Nanobody design against a halobacterial DUF7344 domain

A leucine in a loop between helices was the most distinctive residue of the site, with several side chains of the starting nanobody gathered around it. The target was a DUF7344 domain-containing protein from Halobacteria, possibly a single domain of it.

Target: MTVLDQAHGIPIDPDDAFHVMSNSRRRQVLLSLSQSEEPQTASELAREIAAIENLVAPSEVTGEQRTTVYVALIQSHLEMMDDLGVVDYDERGKRVEATEATKPVANHIREITSACYDPEGSE

Starting nanobody: EVQLVESGGGLVQAGGSLRLSCAASGFTFGIYLMYWYRQAPGKEREWVAAINDDGRTKYADSVKGRFTISRDNSKNTVYLQMNSLKPEDTAVYYCNVYIKQGSSILNEYWGQGTQVTVSS

Folding the sequences together gives this model.
Amino acid sequence: MTVLDQAHGIPIDPDDAFHVMSNSRRRQVLLSLSQSEEPQTASELAREIAAIENLVAPSEVTGEQRTTVYVALIQSHLEMMDDLGVVDYDERGKRVEATEATKPVANHIREITSACYDPEGSE
Amino acid sequence: EVQLVESGGGLVQAGGSLRLSCAASGFTFGIYLMYWYRQAPGKEREWVAAINDDGRTKYADSVKGRFTISRDNSKNTVYLQMNSLKPEDTAVYYCNVYIKQGSSILNEYWGQGTQVTVSS
Repeated sequence: MTVLDQAHGIPIDPDDAFHVMSNSRRRQVLLSLSQSEEPQTASELAREIAAIENLVAPSEVTGEQRTTVYVALIQSHLEMMDDLGVVDYDERGKRVEATEATKPVANHIREITSACYDPEGSE
Repeated sequence: EVQLVESGGGLVQAGGSLRLSCAASGFTFGIYLMYWYRQAPGKEREWVAAINDDGRTKYADSVKGRFTISRDNSKNTVYLQMNSLKPEDTAVYYCNVYIKQGSSILNEYWGQGTQVTVSS
């Protein structure tokens, strides 16, 4: 790690950071890891994301809802996020850990989410 | 420390309106799914409404068309606008969230509640 990396935060190419942040499931993975001091399983993340997507309590997430998210995480998102260094994904154990890039990127996601206008929903 | 504080309850005549607020602190509010529940005397706590981080909403059938959940992320607050109130809406109203805080397990948090009483 260089002195520049420590002084300027995120050790990731800007285009890659925007690519990571462009998908809601990838954003939720980073936000969840930034809140935890411990590794998380892909299955735990999938249930959390499914609850958010389907507006149900985590205990009410169906197996189908969770499996839909789980498949996307393990076949696409987690490997890509690991390749870019924003998470550390153990494919064998299906466990995900934060890296030094996780919290800085999560902070930017929070800033964008907080700043964006969100008028009352319409049907 | 996670805190949820409800306010805005009171006594109102049937057909009237109230707006409840739930002020949140101690966590990153804007990324979590937020819920309203209610509990009438002698009954089990029941779900009322939910709002996602992106503003999508869901309602229990008993309140659809009468209640509106909303959020203001700049104020860390979720609201429940209750219109066309009925005596059966009388309950303590709670806001609720599931959060990770230093662990990999989602923990459930509740406010202390605010009383809504609808007189006929």

All structures and binding outcomes here came from prediction, with nothing measured. Numbering is sequential along each chain, without an antibody scheme.

That leucine, target L55, initially lay against binder L33, N52, R56 and K58. The binder's CDR3 reached across target residues S32, Q35, S36, E38, Q40, E48 and P58.

Design 1. I51V, in CDR2, left predicted affinity about the same. Isoleucine and valine both only grazed target L55, so the missing methyl group probably had little to do at the interface. The starting sequence remained the best design so far.

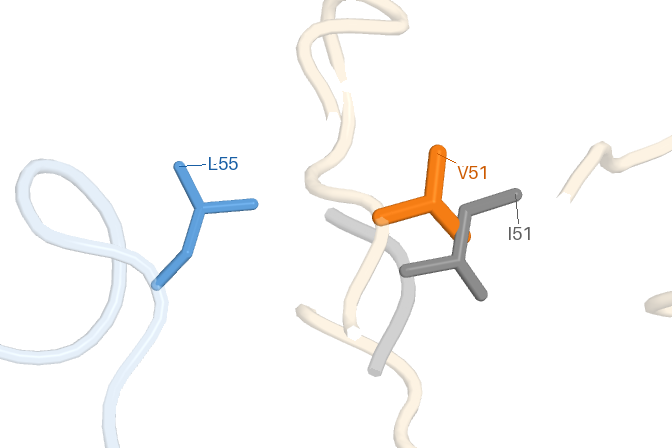
I51V beside target L55, with the old side chain gray, the new one orange and target residues blue. Each close-up shows one of several predicted models, with close polar atoms joined by dashes; the text follows the consensus of the predictions, so the two can differ.

Design 2. L106W, in CDR3, was expected to reduce affinity and was dropped. Leucine had rested against target E48 and P58, whereas the tryptophan variant could not be placed reliably. A large, rigid ring may fit that space poorly.

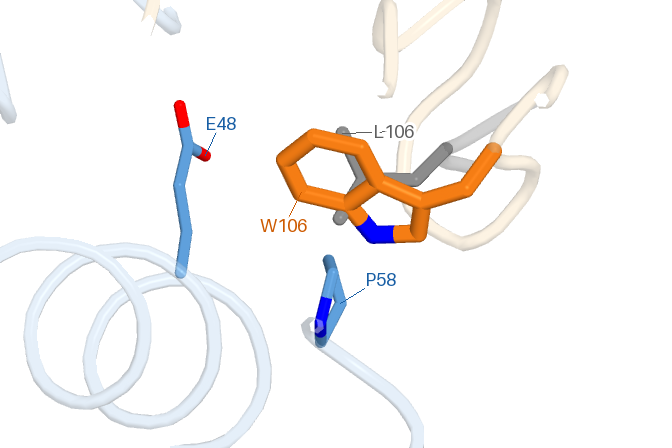
L106W with target E48 and P58.

Design 3. I31F in CDR1, with K100I, G102N and S103N in CDR3, was predicted to bind far more weakly and was discarded. Binder K100 had hydrogen-bonded to target S32 and Q40 and formed a salt bridge with E48, none of which isoleucine's side chain can do. Binder G102 and S103 had made backbone hydrogen bonds to target Q35 and S36, while I31 merely brushed L31. The new binding mode was uncertain, and no single change could be blamed.

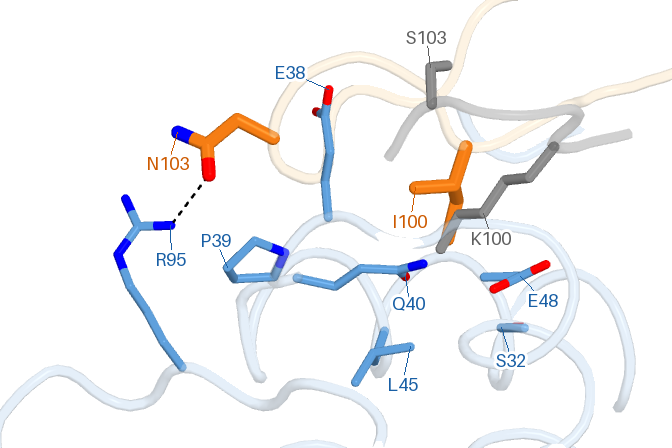
K100I and S103N near target S32, E38, Q40 and E48.

Design 4. D54R, in CDR2, performed about the same in silico and was not kept. The aspartate had no stable partner, and the arginine brought a like charge close to target R27. Meanwhile binder R56 gave up target L55 and the E53 backbone for a salt bridge with D118. Gains and losses may have cancelled.

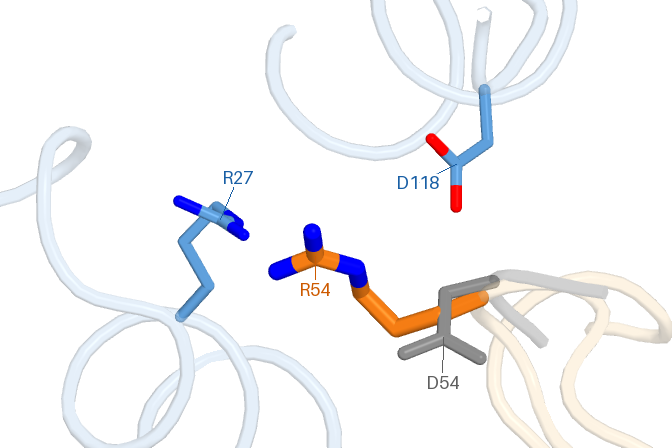
D54R with target R27 and D118.

Design 5. T28I in CDR1, A50P in CDR2, and G102N and S103F in CDR3 gave what was expected to be a much weaker binder, which was set aside. Binder T28 had been at the fringe of target Q35 and R110, and A50 at the fringe of L55. No dependable complex emerged. Proline may have distorted its strand, or the larger CDR3 residues may have disturbed the backbone bonds to target Q35 and S36.

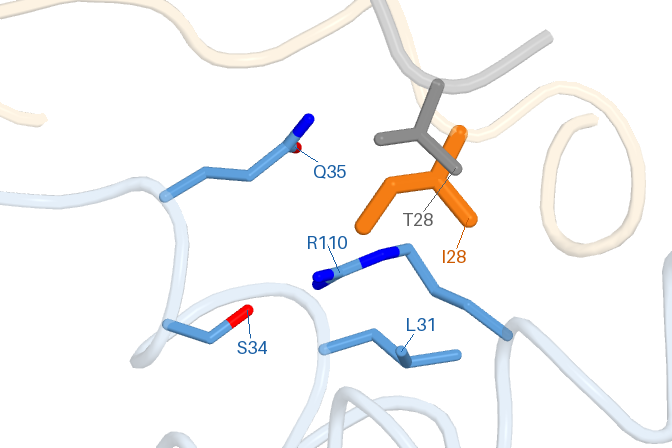
T28I near target L31, S34, Q35 and R110.

Design 6. S103Y alone underperformed in silico and was rejected. This CDR3 serine had bonded to target S36 through its backbone, and with tyrosine the docking became uncertain. Since the contact needed no large side chain, the ring may simply have hindered the loop's approach.

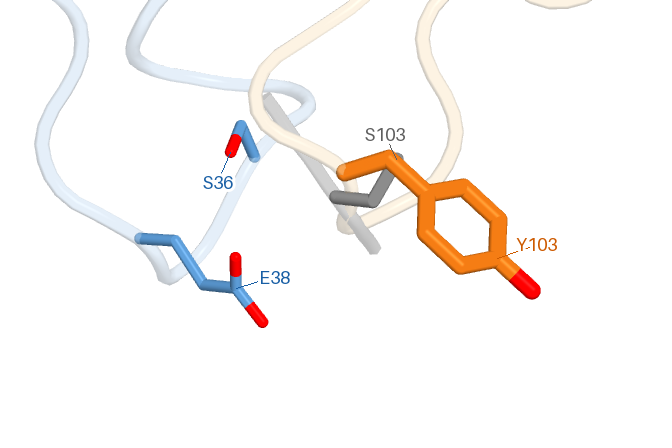
S103Y with target S36 and E38.

Design 7. With R56Y, in CDR2, the nanobody was predicted to bind more weakly, so arginine stayed. It had lain along target L55 while hydrogen-bonding to the E53 backbone. The variant had no trustworthy placement, but a stiff ring would plausibly struggle to do both jobs of a long, flexible hydrogen-bond donor.

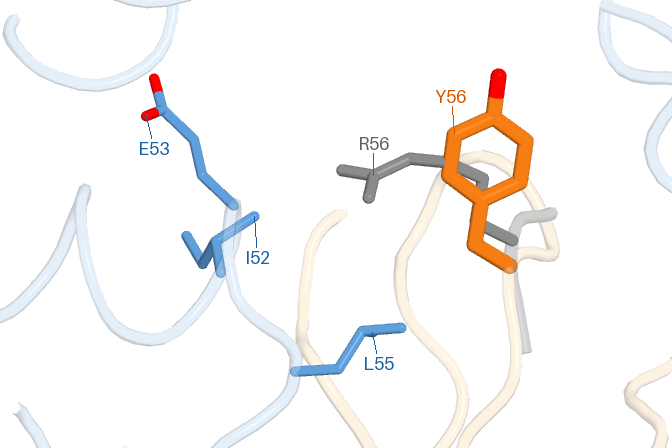
R56Y with target I52, E53 and L55.

Design 8. I31P in CDR1, K58S in CDR2, and S103D and L106Y in CDR3 were together expected to reduce affinity sharply and were abandoned. Serine lacked the reach with which binder K58 had covered target L55, aspartate added negative charge near an acidic surface, and tyrosine put another ring at binder position 106. Any of these, or the proline, could have contributed, as the complex was unresolved.

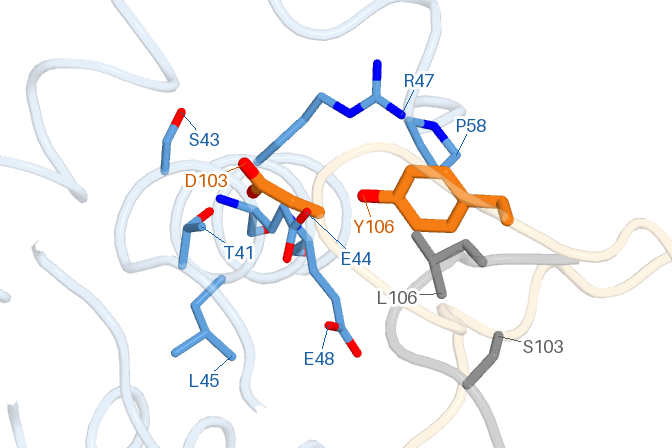
S103D and L106Y, laid onto the earlier design's pose, near target E44, R47, E48 and P58.

Design 9. S104L, in CDR3, was expected to be a weaker binder and went no further. The serine's backbone had hydrogen-bonded to target E38, and the leucine variant found no convincing position. Leucine may have suited the loop's shape or polar surroundings poorly, though the contacts did not settle this.

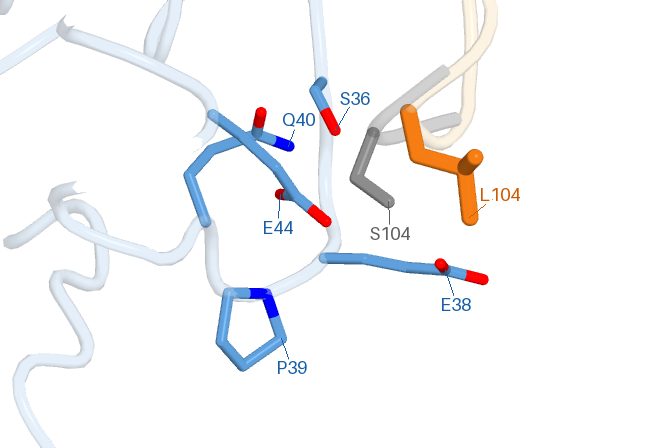
S104L near target S36, E38, P39 and Q40.

Design 10. L33D, in CDR1, greatly underperformed in silico and was not retained. Binder L33 had made a hydrophobic contact with target L55, and without it the model settled on no clear arrangement. Burying a carboxylate against leucine would cost hydration and offer no partner in return, a likely reason for the large loss.

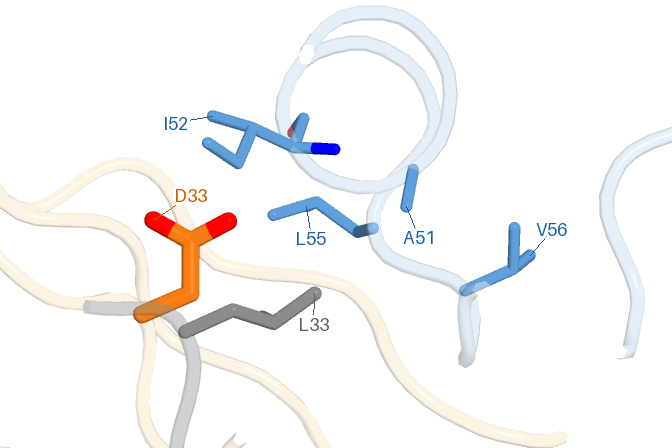
L33D with target A51, I52, L55 and V56.

Design 11. G30N and L33M in CDR1, N52F in CDR2 and G102K in CDR3 led to much weaker predicted binding, and none was kept. Binder G30 had no steady partner, but L33 and N52 had both touched target L55, and N52 had bonded to the I52 backbone. Phenylalanine's side chain cannot make that bond, and lysine at 102 might have constrained the backbone beside target Q35. Without a reliable structure, these remained possibilities.

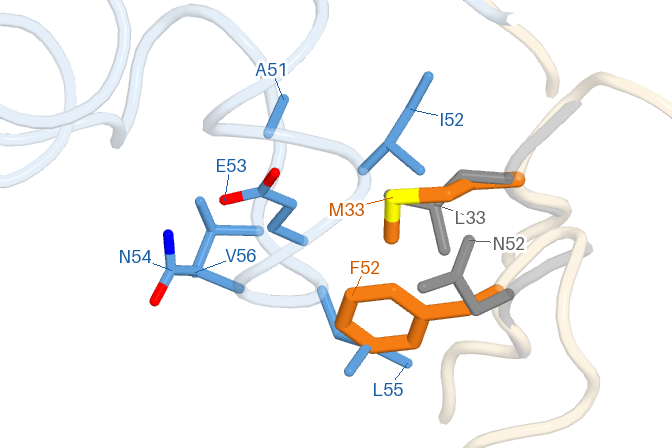
L33M and N52F, laid onto the earlier design's pose, near target I52, L55 and V56.

Design 12. Y32Q and L33W in CDR1, with Y98I and K100S in CDR3, were expected to make a far weaker binder and were discarded. Binder Y32 had only skimmed target Q35, but Y98 had covered A57 and P58. That ring was removed along with the lysine that paired with target E48, while tryptophan may have crowded target L55. The docking was too uncertain to separate these effects.

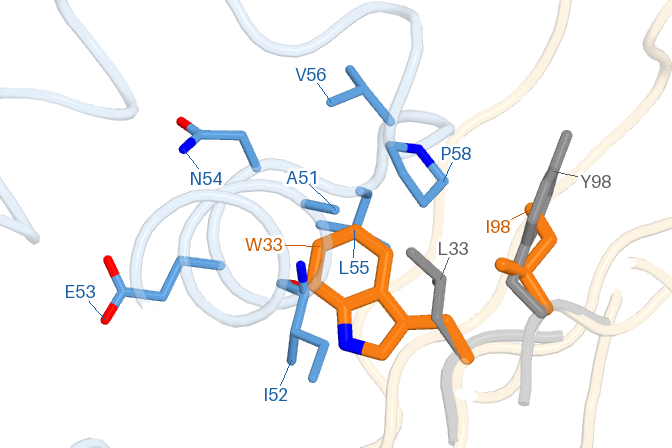
L33W and Y98I, laid onto the earlier design's pose, near target L55, V56 and P58.

Design 13. D53Q, R56E, T57M and K58Y, all in CDR2, fell far behind in silico, leaving the starting sequence in place. Binder D53 had hydrogen-bonded to target Q28, and R56 and K58 had flanked L55, which T57 scarcely reached. No credible complex was obtained. One plausible cost was that glutamate could not donate arginine's hydrogen bond to the target E53 backbone.

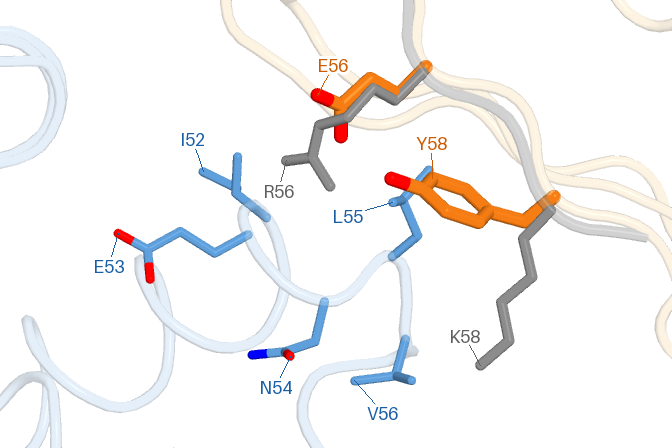
K58Y and R56E, laid onto the earlier design's pose, near target E53, N54 and L55.

Design 14. Y35R, in CDR1, was expected to enhance affinity greatly and became the best design so far. Tyrosine had touched target V56 and A57 and bonded to the V56 backbone. Arginine kept only the A57 contact but reached a salt bridge with E60. Binder L33 also gained target V56, and G102 gained a backbone bond with E37, while K100 stopped packing against Q40. The charge pair may have helped, as may the resettling of the interface once tyrosine was gone.

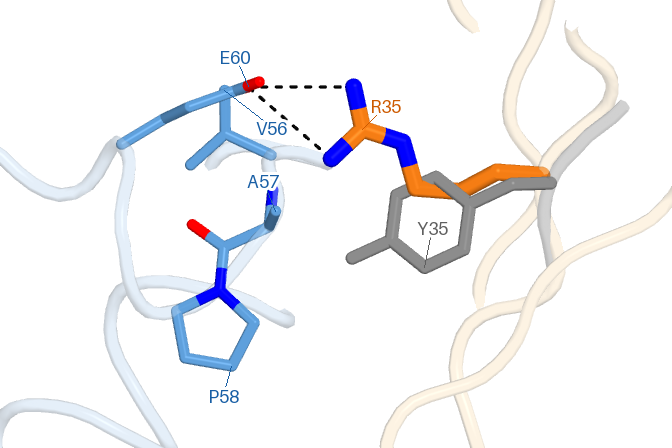
Y35R with target V56, A57, P58 and E60.

Design 15. D53Y, in CDR2, was predicted to bind more tightly and was carried forward with R35. Tyrosine preserved the hydrogen bond to target Q28 and laid its ring against L31 and T113. Binder R71 also picked up target Y117, although N52 lost I52 and L55, and L33 lost V56. Covering more helix surface while keeping the polar contact probably outweighed those losses.

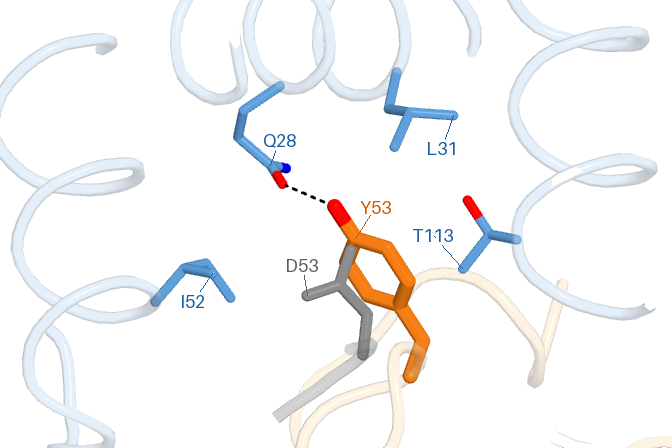
D53Y with target Q28, L31, I52 and T113.

Design 16. I31R in CDR1, R56G in CDR2, and Y98K and S104R in CDR3 were predicted to weaken binding severely and were dropped. In the best design so far, binder I31 lay against target Q35 and R110, so arginine risked repulsion there. Glycine removed the side chain serving target L55 and the I52 and E53 backbones. Lysine replaced the ring over target A57 and P58, and arginine enlarged the serine beside Q40. The variant could not be docked with certainty, leaving each change's share unknown.

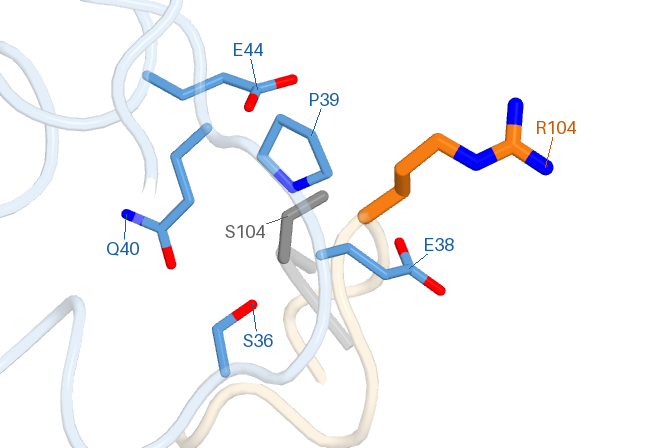
S104R, laid onto the earlier design's pose, near target E38, Q40 and E44.

Design 17. R35F in CDR1, with K100Y, S103G and S104P in CDR3, outperformed the best design so far in silico and replaced it. Phenylalanine covered target V56 as well as A57, so a charge at binder position 35 was evidently dispensable in this combination. Y100 gave up the salt bridge but spread across target S32, Q35, S36, Q40 and E48, hydrogen-bonding to the last two. G103 kept a backbone bond with target S36, and P104 leaned on E38, where serine had touched Q40. Binder A50 gained target L55, while R71 lost Y117 and G102 lost its bond to Q35. Broader packing and a better-shaped loop were plausible causes, but no change was tested alone.

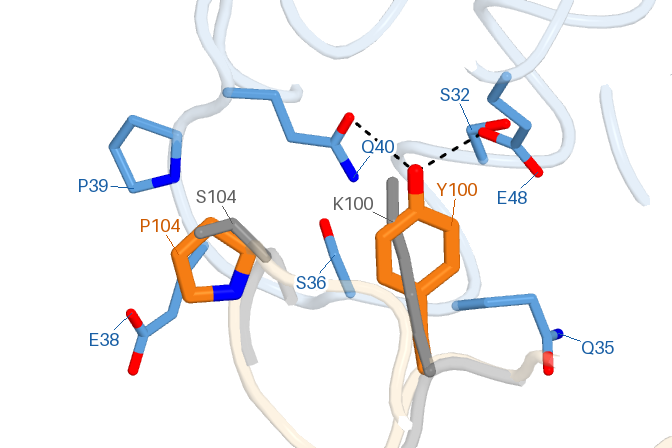
K100Y and S104P with target S32, Q35, S36, E38, Q40 and E48.

Design 18. Y98F, in CDR3, made no clear difference to expected affinity and was not adopted. Either ring sat against target A57 and P58, suggesting that the hydroxyl mattered little, although binder L106 lost its contact with P58.

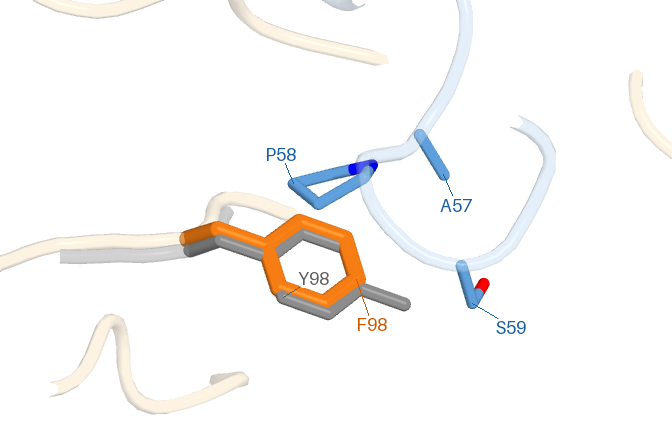
Y98F with target A57, P58 and S59.

Design 17 was the best overall. It differed from the start by Y35F, D53Y, K100Y, S103G and S104P, had a confidently modelled interface, and was expected to be a far stronger binder.

Final nanobody: EVQLVESGGGLVQAGGSLRLSCAASGFTFGIYLMFWYRQAPGKEREWVAAINYDGRTKYADSVKGRFTISRDNSKNTVYLQMNSLKPEDTAVYYCNVYIYQGGPILNEYWGQGTQVTVSS

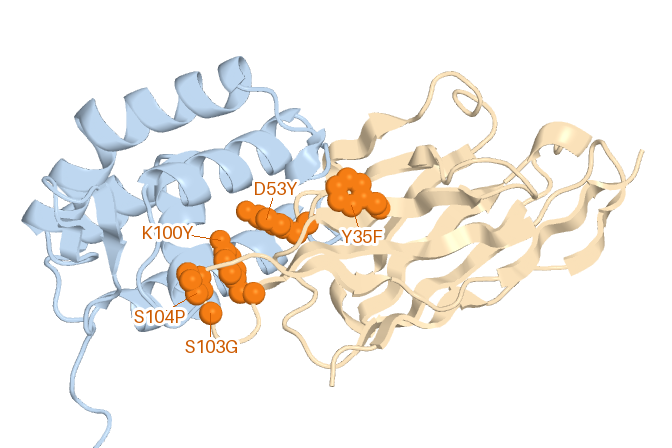
The whole final complex, with the target pale blue, the binder pale orange and side chains differing from the start as orange spheres.

The predictions favored enclosing target L55 with leucine at binder position 33 and the long side chains of R56 and K58, which also bonded to the nearby target backbone. Along target V56, A57 and P58, they favored an aromatic ring at binder position 98, leucine at 106, and either arginine or, alongside the CDR3 changes, phenylalanine at 35. Tyrosine at binder position 53 suited target Q28 and T113 by combining packing with a hydrogen bond. Tyrosine at 100 played a similar part at target Q40 and E48, though its support came only jointly with F35, G103 and P104.

The predictions argued against a negative charge at binder position 33, tyrosine at 56 or 103, leucine at 104 and tryptophan at 106. Overall, they favored nonpolar cover over the target's L55 to P58 stretch, tyrosines on its partly polar helix faces, and a compact CDR3 tip whose backbone could approach target S36.